# Designing a minibinder against a VapC45 PIN-like protein

The binder covers a largely helical, hydrophobic surface, edged with polar loops, on a VapC45 PIN-like domain-containing protein from Cyanophyceae. All structures and outcomes described here are computed, and none is measured.

Target sequence: MTDSAPVFFIDRGLGSRYVAQALQEAGATVEIFEPHFAPDTPDTVWLPEVSQRGWFVLTKDDNIGRNPLEQIAIAQFQARVFILAIGNLTGREMGTIFAAALPKMQKLAKSHRSPFIARVYEDGKVRMWQDHKRLNKLLAQFAEEDTQDL

Starting binder, 73 residues: SEEEEVRRLLRKMRNMLRYMERRGHVSSEEVREFWAVLFEVYARIRGLPPKERKKYEKEALSLLRELLRIKKQ

Folding the sequences together gives this model.
Amino acid sequence: MTDSAPVFFIDRGLGSRYVAQALQEAGATVEIFEPHFAPDTPDTVWLPEVSQRGWFVLTKDDNIGRNPLEQIAIAQFQARVFILAIGNLTGREMGTIFAAALPKMQKLAKSHRSPFIARVYEDGKVRMWQDHKRLNKLLAQFAEEDTQDL
Amino acid sequence: SEEEEVRRLLRKMRNMLRYMERRGHVSSEEVREFWAVLFEVYARIRGLPPKERKKYEKEALSLLRELLRIKKQ
Repeated sequence: MTDSAPVFFIDRGLGSRYVAQALQEAGATVEIFEPHFAPDTPDTVWLPEVSQRGWFVLTKDDNIGRNPLEQIAIAQFQARVFILAIGNLTGREMGTIFAAALPKMQKLAKSHRSPFIARVYEDGKVRMWQDHKRLNKLLAQFAEEDTQDL
Repeated sequence: SEEEEVRRLLRKMRNMLRYMERRGHVSSEEVREFWAVLFEVYARIRGLPPKERKKYEKEALSLLRELLRIKKQ
């Protein structure tokens, strides 16, 4: 267990000043996208950079984790990701949910190693969805698929 | 055309793999660049007819599997 406070990096997809503000007011250490990356920076560039810095990604389900290829990328780059598991919310609603989830996100961040994908629910619950064992297994299974096609 | 651009990107991925194979390992920077090209392929094939999308997706995923096999060495 590390003593350093987790740093939460807010993906463009959350796009709202309200999420950053709500988390800061709840006592989180946050980083927003714009000072670090140009607006059109591809995920393949910023995701490994954020992962190397030891930061935790906050995003929406329709940005990361929906596409099996994105789960493989998360495993490849050893990323740690919290995905909001509900759509069609205002920035204020998303900020409220993440602020409510913050203690659970911080606890999970300190107790689990990269990579992982956890889900954040509307009621502020946080559940591990894909831990490092499952993601590493997914990556290995993907690498071995289609050997019979030749 | 979009299809020509997809083919060019897939050739780029193949050339990257050939170079990595000759060296016998990959750098983290090479992995990131390979993934960047792969995601560009995925972005471009969305505008193609379904048959072509499936064809190019299958090829792109095959190339990614080759990358992952090289990394395991």

Initially, the binder's second helix lies against target Thr44, Pro48, Leu69, Ile72, Ala73, Gln76 and Phe77, while its third helix meets the region from Leu139 to Glu145. Every substitution is in the binder, and each mutant is made from and compared with the running best.

## Mutant 1: p.Val31Leu + p.Arg65Phe + p.Lys71Ser

Binder Val31 touches target Gln76 and Phe77, and Lys71 grazes target Gln76. Binder Arg65 hydrogen-bonds to the backbone of target Phe142 and forms a salt bridge with Glu145. The calculation strongly disfavors this mutant and finds no reliable binding arrangement. Phenylalanine cannot supply arginine's polar bonds, a plausible but unisolated cause.

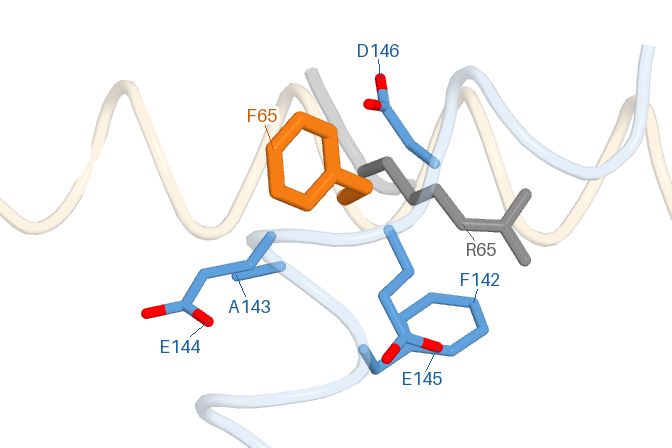
Position 65 with p.Arg65Phe near target Phe142 and Glu145, showing the old side chain gray, the new orange and target residues blue. Each close-up shows one of several predicted models, with close polar atoms joined by dashes; the text counts only contacts that most of the models share.

## Mutant 2: p.Val31Ile + p.Tyr42Gln

Binder Val31 rests against target Gln76 and Phe77, and binder Tyr42 against target Leu69. The pair is predicted to be advantageous and becomes the running best. Both new residues keep the same partners. Isoleucine's extra carbon may fill space better, but the contacts do not reveal which substitution helps.

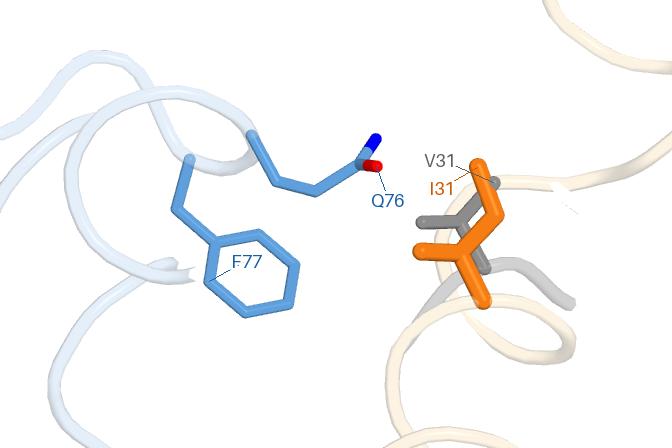
Binder p.Val31Ile beside target Gln76 and Phe77.

## Mutant 3: p.Ser28Glu + p.Phe34Ala + p.Leu38Ala

Of these binder residues, only Leu38 steadily touches the target, at Leu69. The calculation favors the mutant, so all three substitutions carry forward. None of the new residues makes a steady contact, and some packing is lost, but binder Phe39 gains target Glu70 and Ala73, and binder Gln42 hydrogen-bonds to target Asn67. Removing bulk may let the helix settle differently.

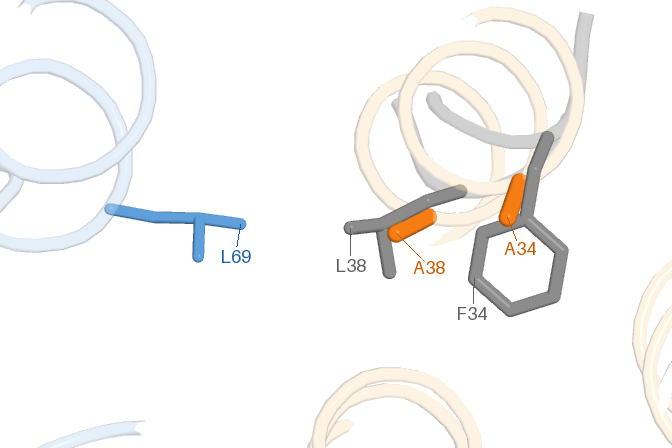
Binder p.Leu38Ala and p.Phe34Ala, with target Leu69.

## Mutant 4: p.Arg32His

Binder Arg32 lies against target Pro48 and Phe77. Histidine is expected to hurt considerably and is discarded. It retains both partners, so the contacts leave the penalty unexplained; arginine's reach or positive charge may matter.

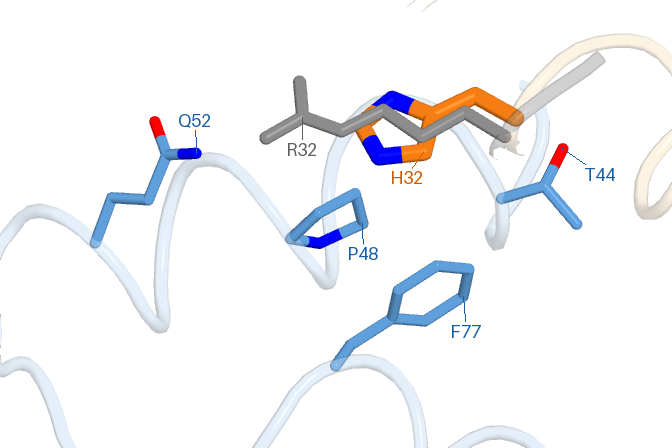
Binder p.Arg32His near target Pro48, Gln52 and Phe77.

## Mutant 5: p.Phe39His + p.Ser62Ala

Binder Phe39 sits among target Thr44, Leu69, Glu70 and Ala73, while binder Ser62 touches target Thr147. Together, the substitutions are predicted to be very damaging. No dependable complex emerges. A smaller, more polar ring may suit this patch poorly, though the change at 62 could contribute.

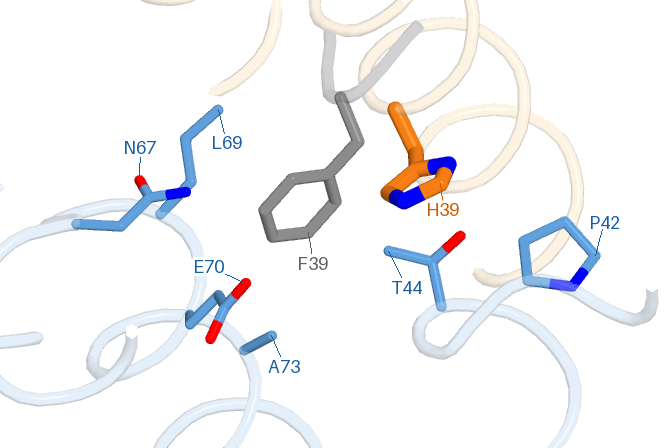
Binder p.Phe39His near target Thr44, Leu69, Glu70 and Ala73.

## Mutant 6: p.Arg32Ala

This substitution truncates the binder arginine that touches target Pro48 and Phe77. It is heavily disfavored by the calculation. Alanine loses both partners and only brushes target Thr44. Taken with histidine, this suggests that the position needs a long, perhaps charged, side chain.

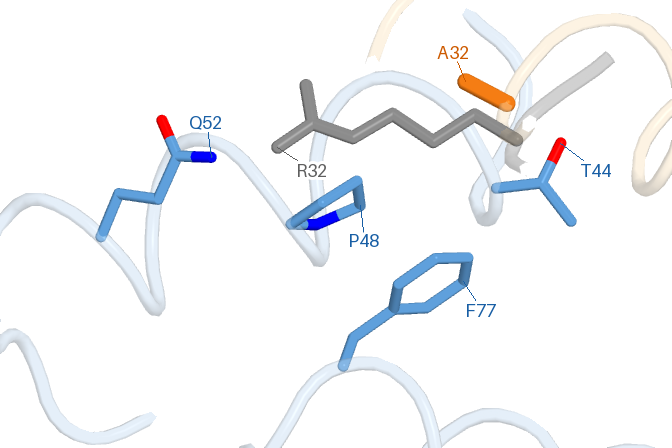
Binder p.Arg32Ala with target Thr44, Pro48 and Phe77.

## Mutant 7: p.Trp35Phe

Binder Trp35 contacts target Leu69, Ile72, Ala73, Gln76 and Phe77. Phenylalanine is expected to help, and it joins the running best. The partners are unchanged, so any explanation is tentative: a compact ring without a polar nitrogen may fit this mostly hydrophobic hollow more comfortably.

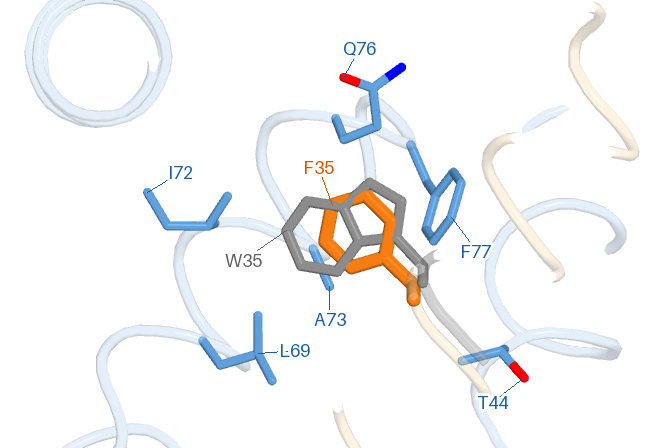
Binder p.Trp35Phe among target Leu69, Ile72, Ala73, Gln76 and Phe77.

## Mutant 8: p.Phe35Val + p.Gln42Ile

Binder Phe35 occupies that hollow, while binder Gln42 touches target Leu69 and hydrogen-bonds to Asn67. The calculation disfavors the pair by a wide margin. Val35 reaches only target Gln76 and Phe77, and Ile42 keeps target Leu69 but lacks the hydrogen bond. An underfilled hollow, the missing bond or both could be responsible.

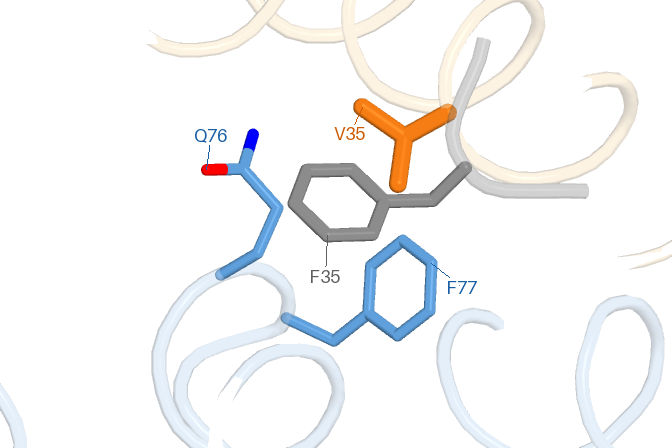
Binder p.Phe35Val beside target Gln76 and Phe77, with the old binder superimposed on the new pose.

## Mutant 9: p.Ala36Asn + p.Leu61Lys + p.Arg69His

Binder Ala36, Leu61 and Arg69 contact target Thr44, Phe142 and Ala143, respectively. This combination is predicted to be highly damaging. Asn36 makes a backbone hydrogen bond with target Thr44, and His69 preserves one to the target Ala143 backbone. However, the binder shifts: Lys61 exchanges target Phe142 for Leu69, and Arg32 leaves target Pro48 and Phe77. Introducing charge among hydrophobic residues is one possible cause.

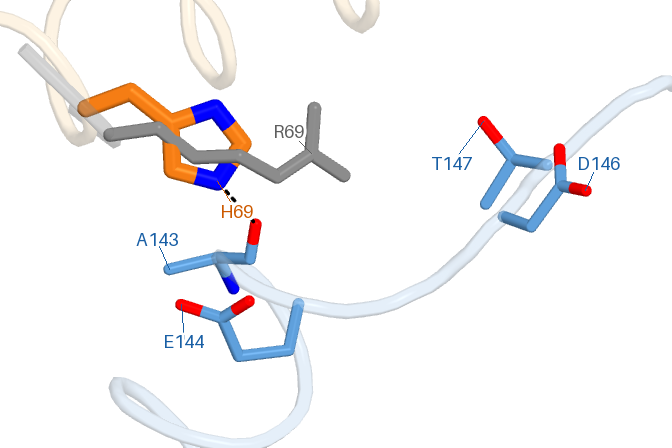
Binder p.Arg69His near target Ala143, Glu144 and Asp146.

## Mutant 10: p.Phe39Lys + p.Leu64Tyr

Binder Phe39 covers the patch around target Leu69, and binder Leu64 leans on target Phe142. The mutant is expected to hurt badly. Its placement on the target is uncertain, perhaps because lysine brings charge to a hydrophobic contact or because tyrosine crowds its neighbors.

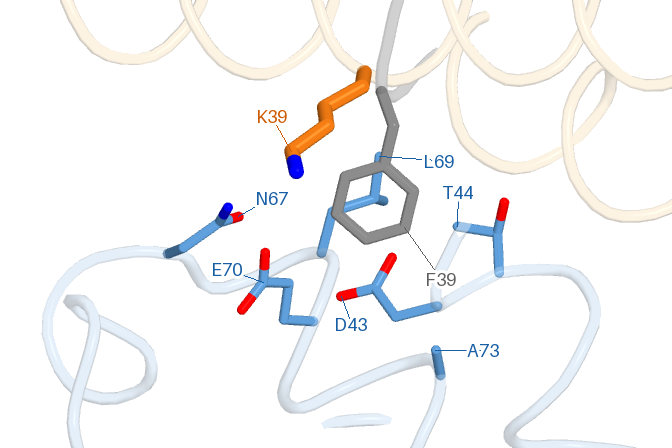
Binder p.Phe39Lys near target Thr44, Leu69, Glu70 and Ala73.

## Mutant 11: p.Phe35Trp + p.Leu61Tyr

Binder Phe35 fills the hollow beside target Ile72, and binder Leu61 touches target Phe142. The calculation strongly disfavors enlarging both. Trp35 keeps the same partners, and Tyr61 adds target Leu69, so more contact need not mean a better fit. Mutant 7 suggests that tryptophan accounts for some of the penalty.

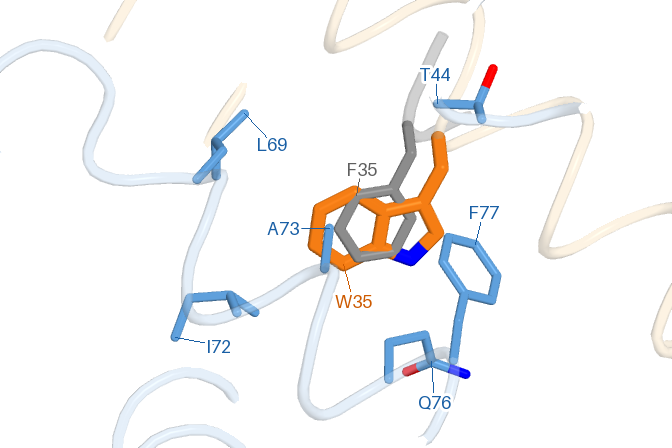
Binder p.Phe35Trp among target Leu69, Ile72, Ala73, Gln76 and Phe77.

## Mutant 12: p.Arg32Ala + p.Phe39Trp + p.Arg65Met

Binder Arg32 touches target Pro48 and Phe77 and now forms a salt bridge with Glu49. Binder Phe39 covers target Leu69 and its neighbors, and binder Arg65 bonds to the target Phe142 backbone. Replacing all three is predicted to be severely damaging, with no credible complex. Because p.Arg32Ala is already disfavored alone, little can be inferred about the other two.

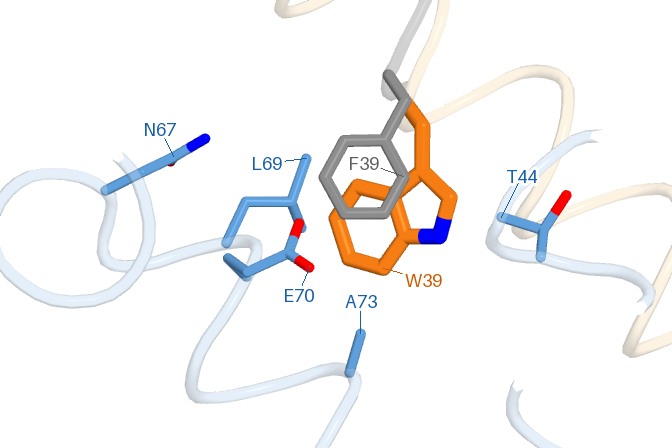
Binder p.Phe39Trp near target Thr44, Leu69 and Ala73, with the mutant superimposed on the earlier design's pose.

## Mutant 13: p.Phe39Val

Here binder Phe39, which spans target Thr44, Leu69, Glu70 and Ala73, changes alone. Valine is expected to hurt substantially. It retains target Thr44 and Leu69 but misses Glu70 and Ala73, suggesting that hydrophobicity without sufficient reach is not enough.

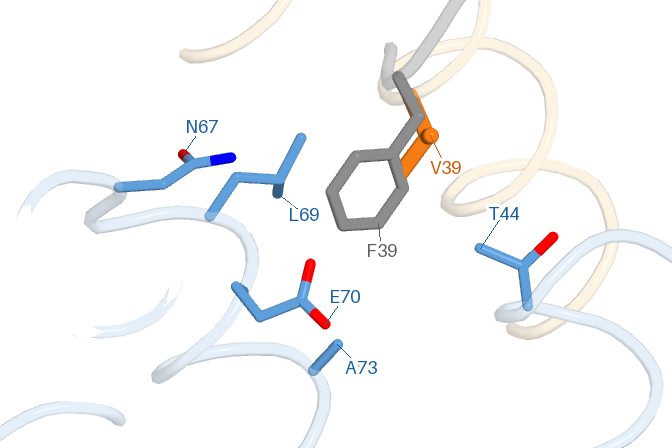
Binder p.Phe39Val near target Thr44, Leu69, Glu70 and Ala73.

## Mutant 14: p.Phe39Tyr + p.Lys58Arg

Binder Phe39 has those same partners, while binder Lys58 only skims target Leu150. This chemically conservative pair is sharply disfavored by the calculation. Tyr39 loses target Ala73, Arg58 has no steady partner, and binder Arg32 loses its salt bridge to target Glu49. The added hydroxyl may be hard to accommodate, although its effect is not isolated.

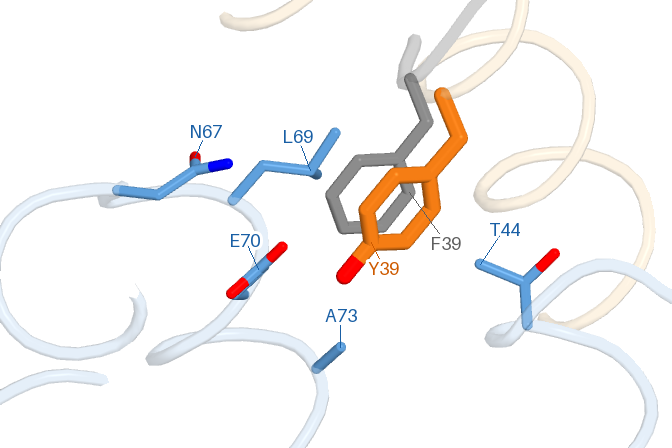
Binder p.Phe39Tyr near target Thr44, Leu69, Glu70 and Ala73.

## Mutant 15: p.Met16Gln + p.Ala36His

Binder Met16, in the first helix, has no steady target contact, whereas binder Ala36 touches target Thr44. The mutant is predicted to be advantageous and becomes the running best. His36 reaches target Pro42 as well as Thr44, and binder Lys71 gains a hydrogen bond to target Gln76. Broader coverage of this edge may help, though Gln16, still without a partner, could act through the binder's fold.

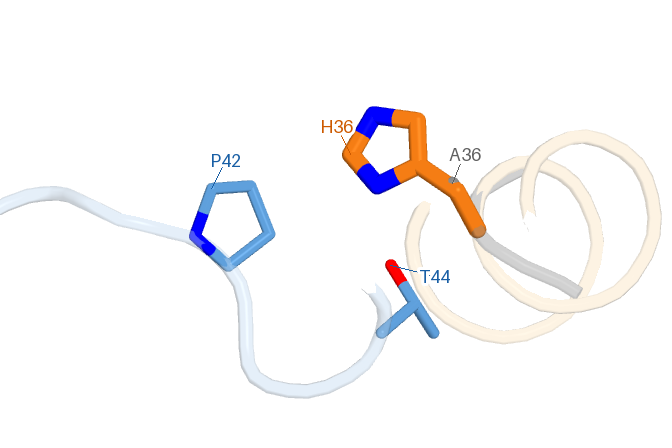
Binder p.Ala36His beside target Pro42 and Thr44.

## Mutant 16: p.Ala38Gly

Binder Ala38 makes only glancing contact with target Leu69. The calculation strongly disfavors glycine, and alanine stays. Gly38 has no steady partner and nearby packing rearranges, with binder Phe35 losing target Leu69. Unlike leucine and alanine, glycine supports helices poorly, so it may loosen this part of the binder.

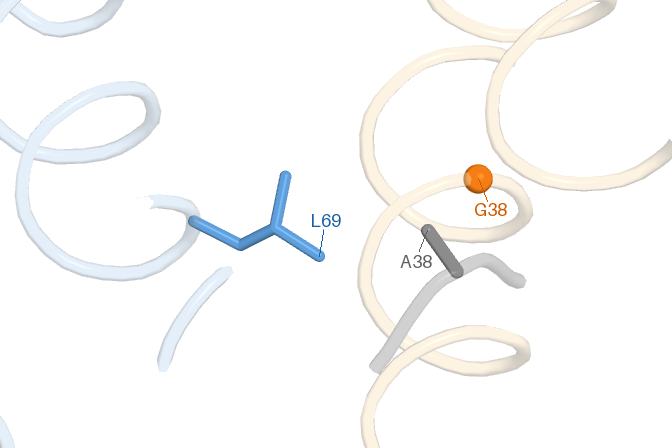
Binder p.Ala38Gly with target Leu69.

## Mutant 17: p.Leu68Lys

Binder Leu68 rests against target Phe142. Lysine is predicted to be very damaging and is rejected. The calculation cannot place the binder convincingly, probably because a charged side chain replaces a hydrophobic partner of the aromatic ring.

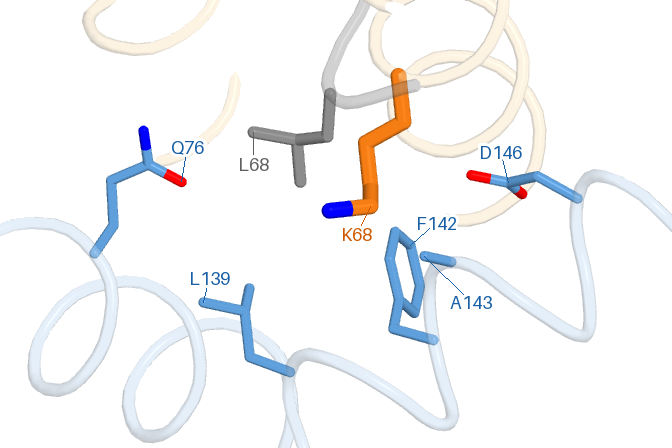
Binder p.Leu68Lys near target Leu139, Phe142 and Ala143.

## The resulting design

Mutant 15 is the overall best, strongly favored over the starting binder and with a confidently predicted interface. It carries p.Met16Gln + p.Ser28Glu + p.Val31Ile + p.Phe34Ala + p.Trp35Phe + p.Ala36His + p.Leu38Ala + p.Tyr42Gln.

Final binder sequence: SEEEEVRRLLRKMRNQLRYMERRGHVSEEEIREAFHVAFEVQARIRGLPPKERKKYEKEALSLLRELLRIKKQ

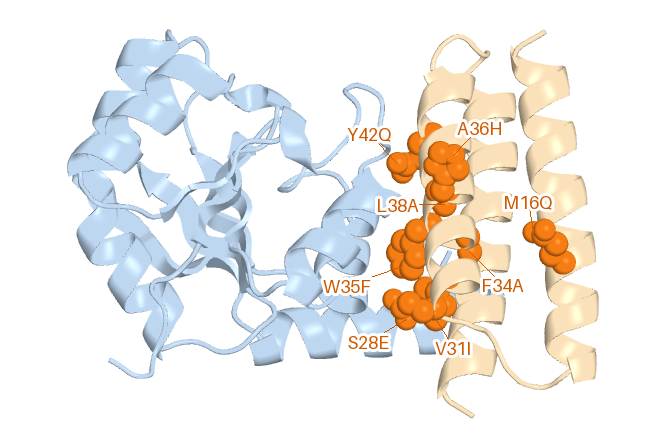
The whole final complex, with the target pale blue, the binder pale orange and side chains that differ from the start as orange spheres.

## What this target wants from a binder

The predictions favor phenylalanines at binder positions 35 and 39, covering the surface around target Leu69 and Ala73, flanked by arginine at 32 against target Pro48 and Phe77. They also favor keeping binder leucines 61, 64 and 68 around target Phe142, with the clearest evidence at 68.

Around these hydrophobic patches, the favored design places binder Ile31 against target Gln76 and His36 against target Pro42 and Thr44. Its polar links join binder Gln42 to target Asn67, binder Lys71 to target Gln76, and binder Arg65, Arg69 and Lys72 to the target's acidic 142–145 stretch. None of these is tested alone.

The predictions argue against shortening binder Arg32, shrinking Phe39, restoring tryptophan at 35, putting glycine at 38 or placing charge at 68. They favor side chains matched to the available space over added bulk or additional contacts alone.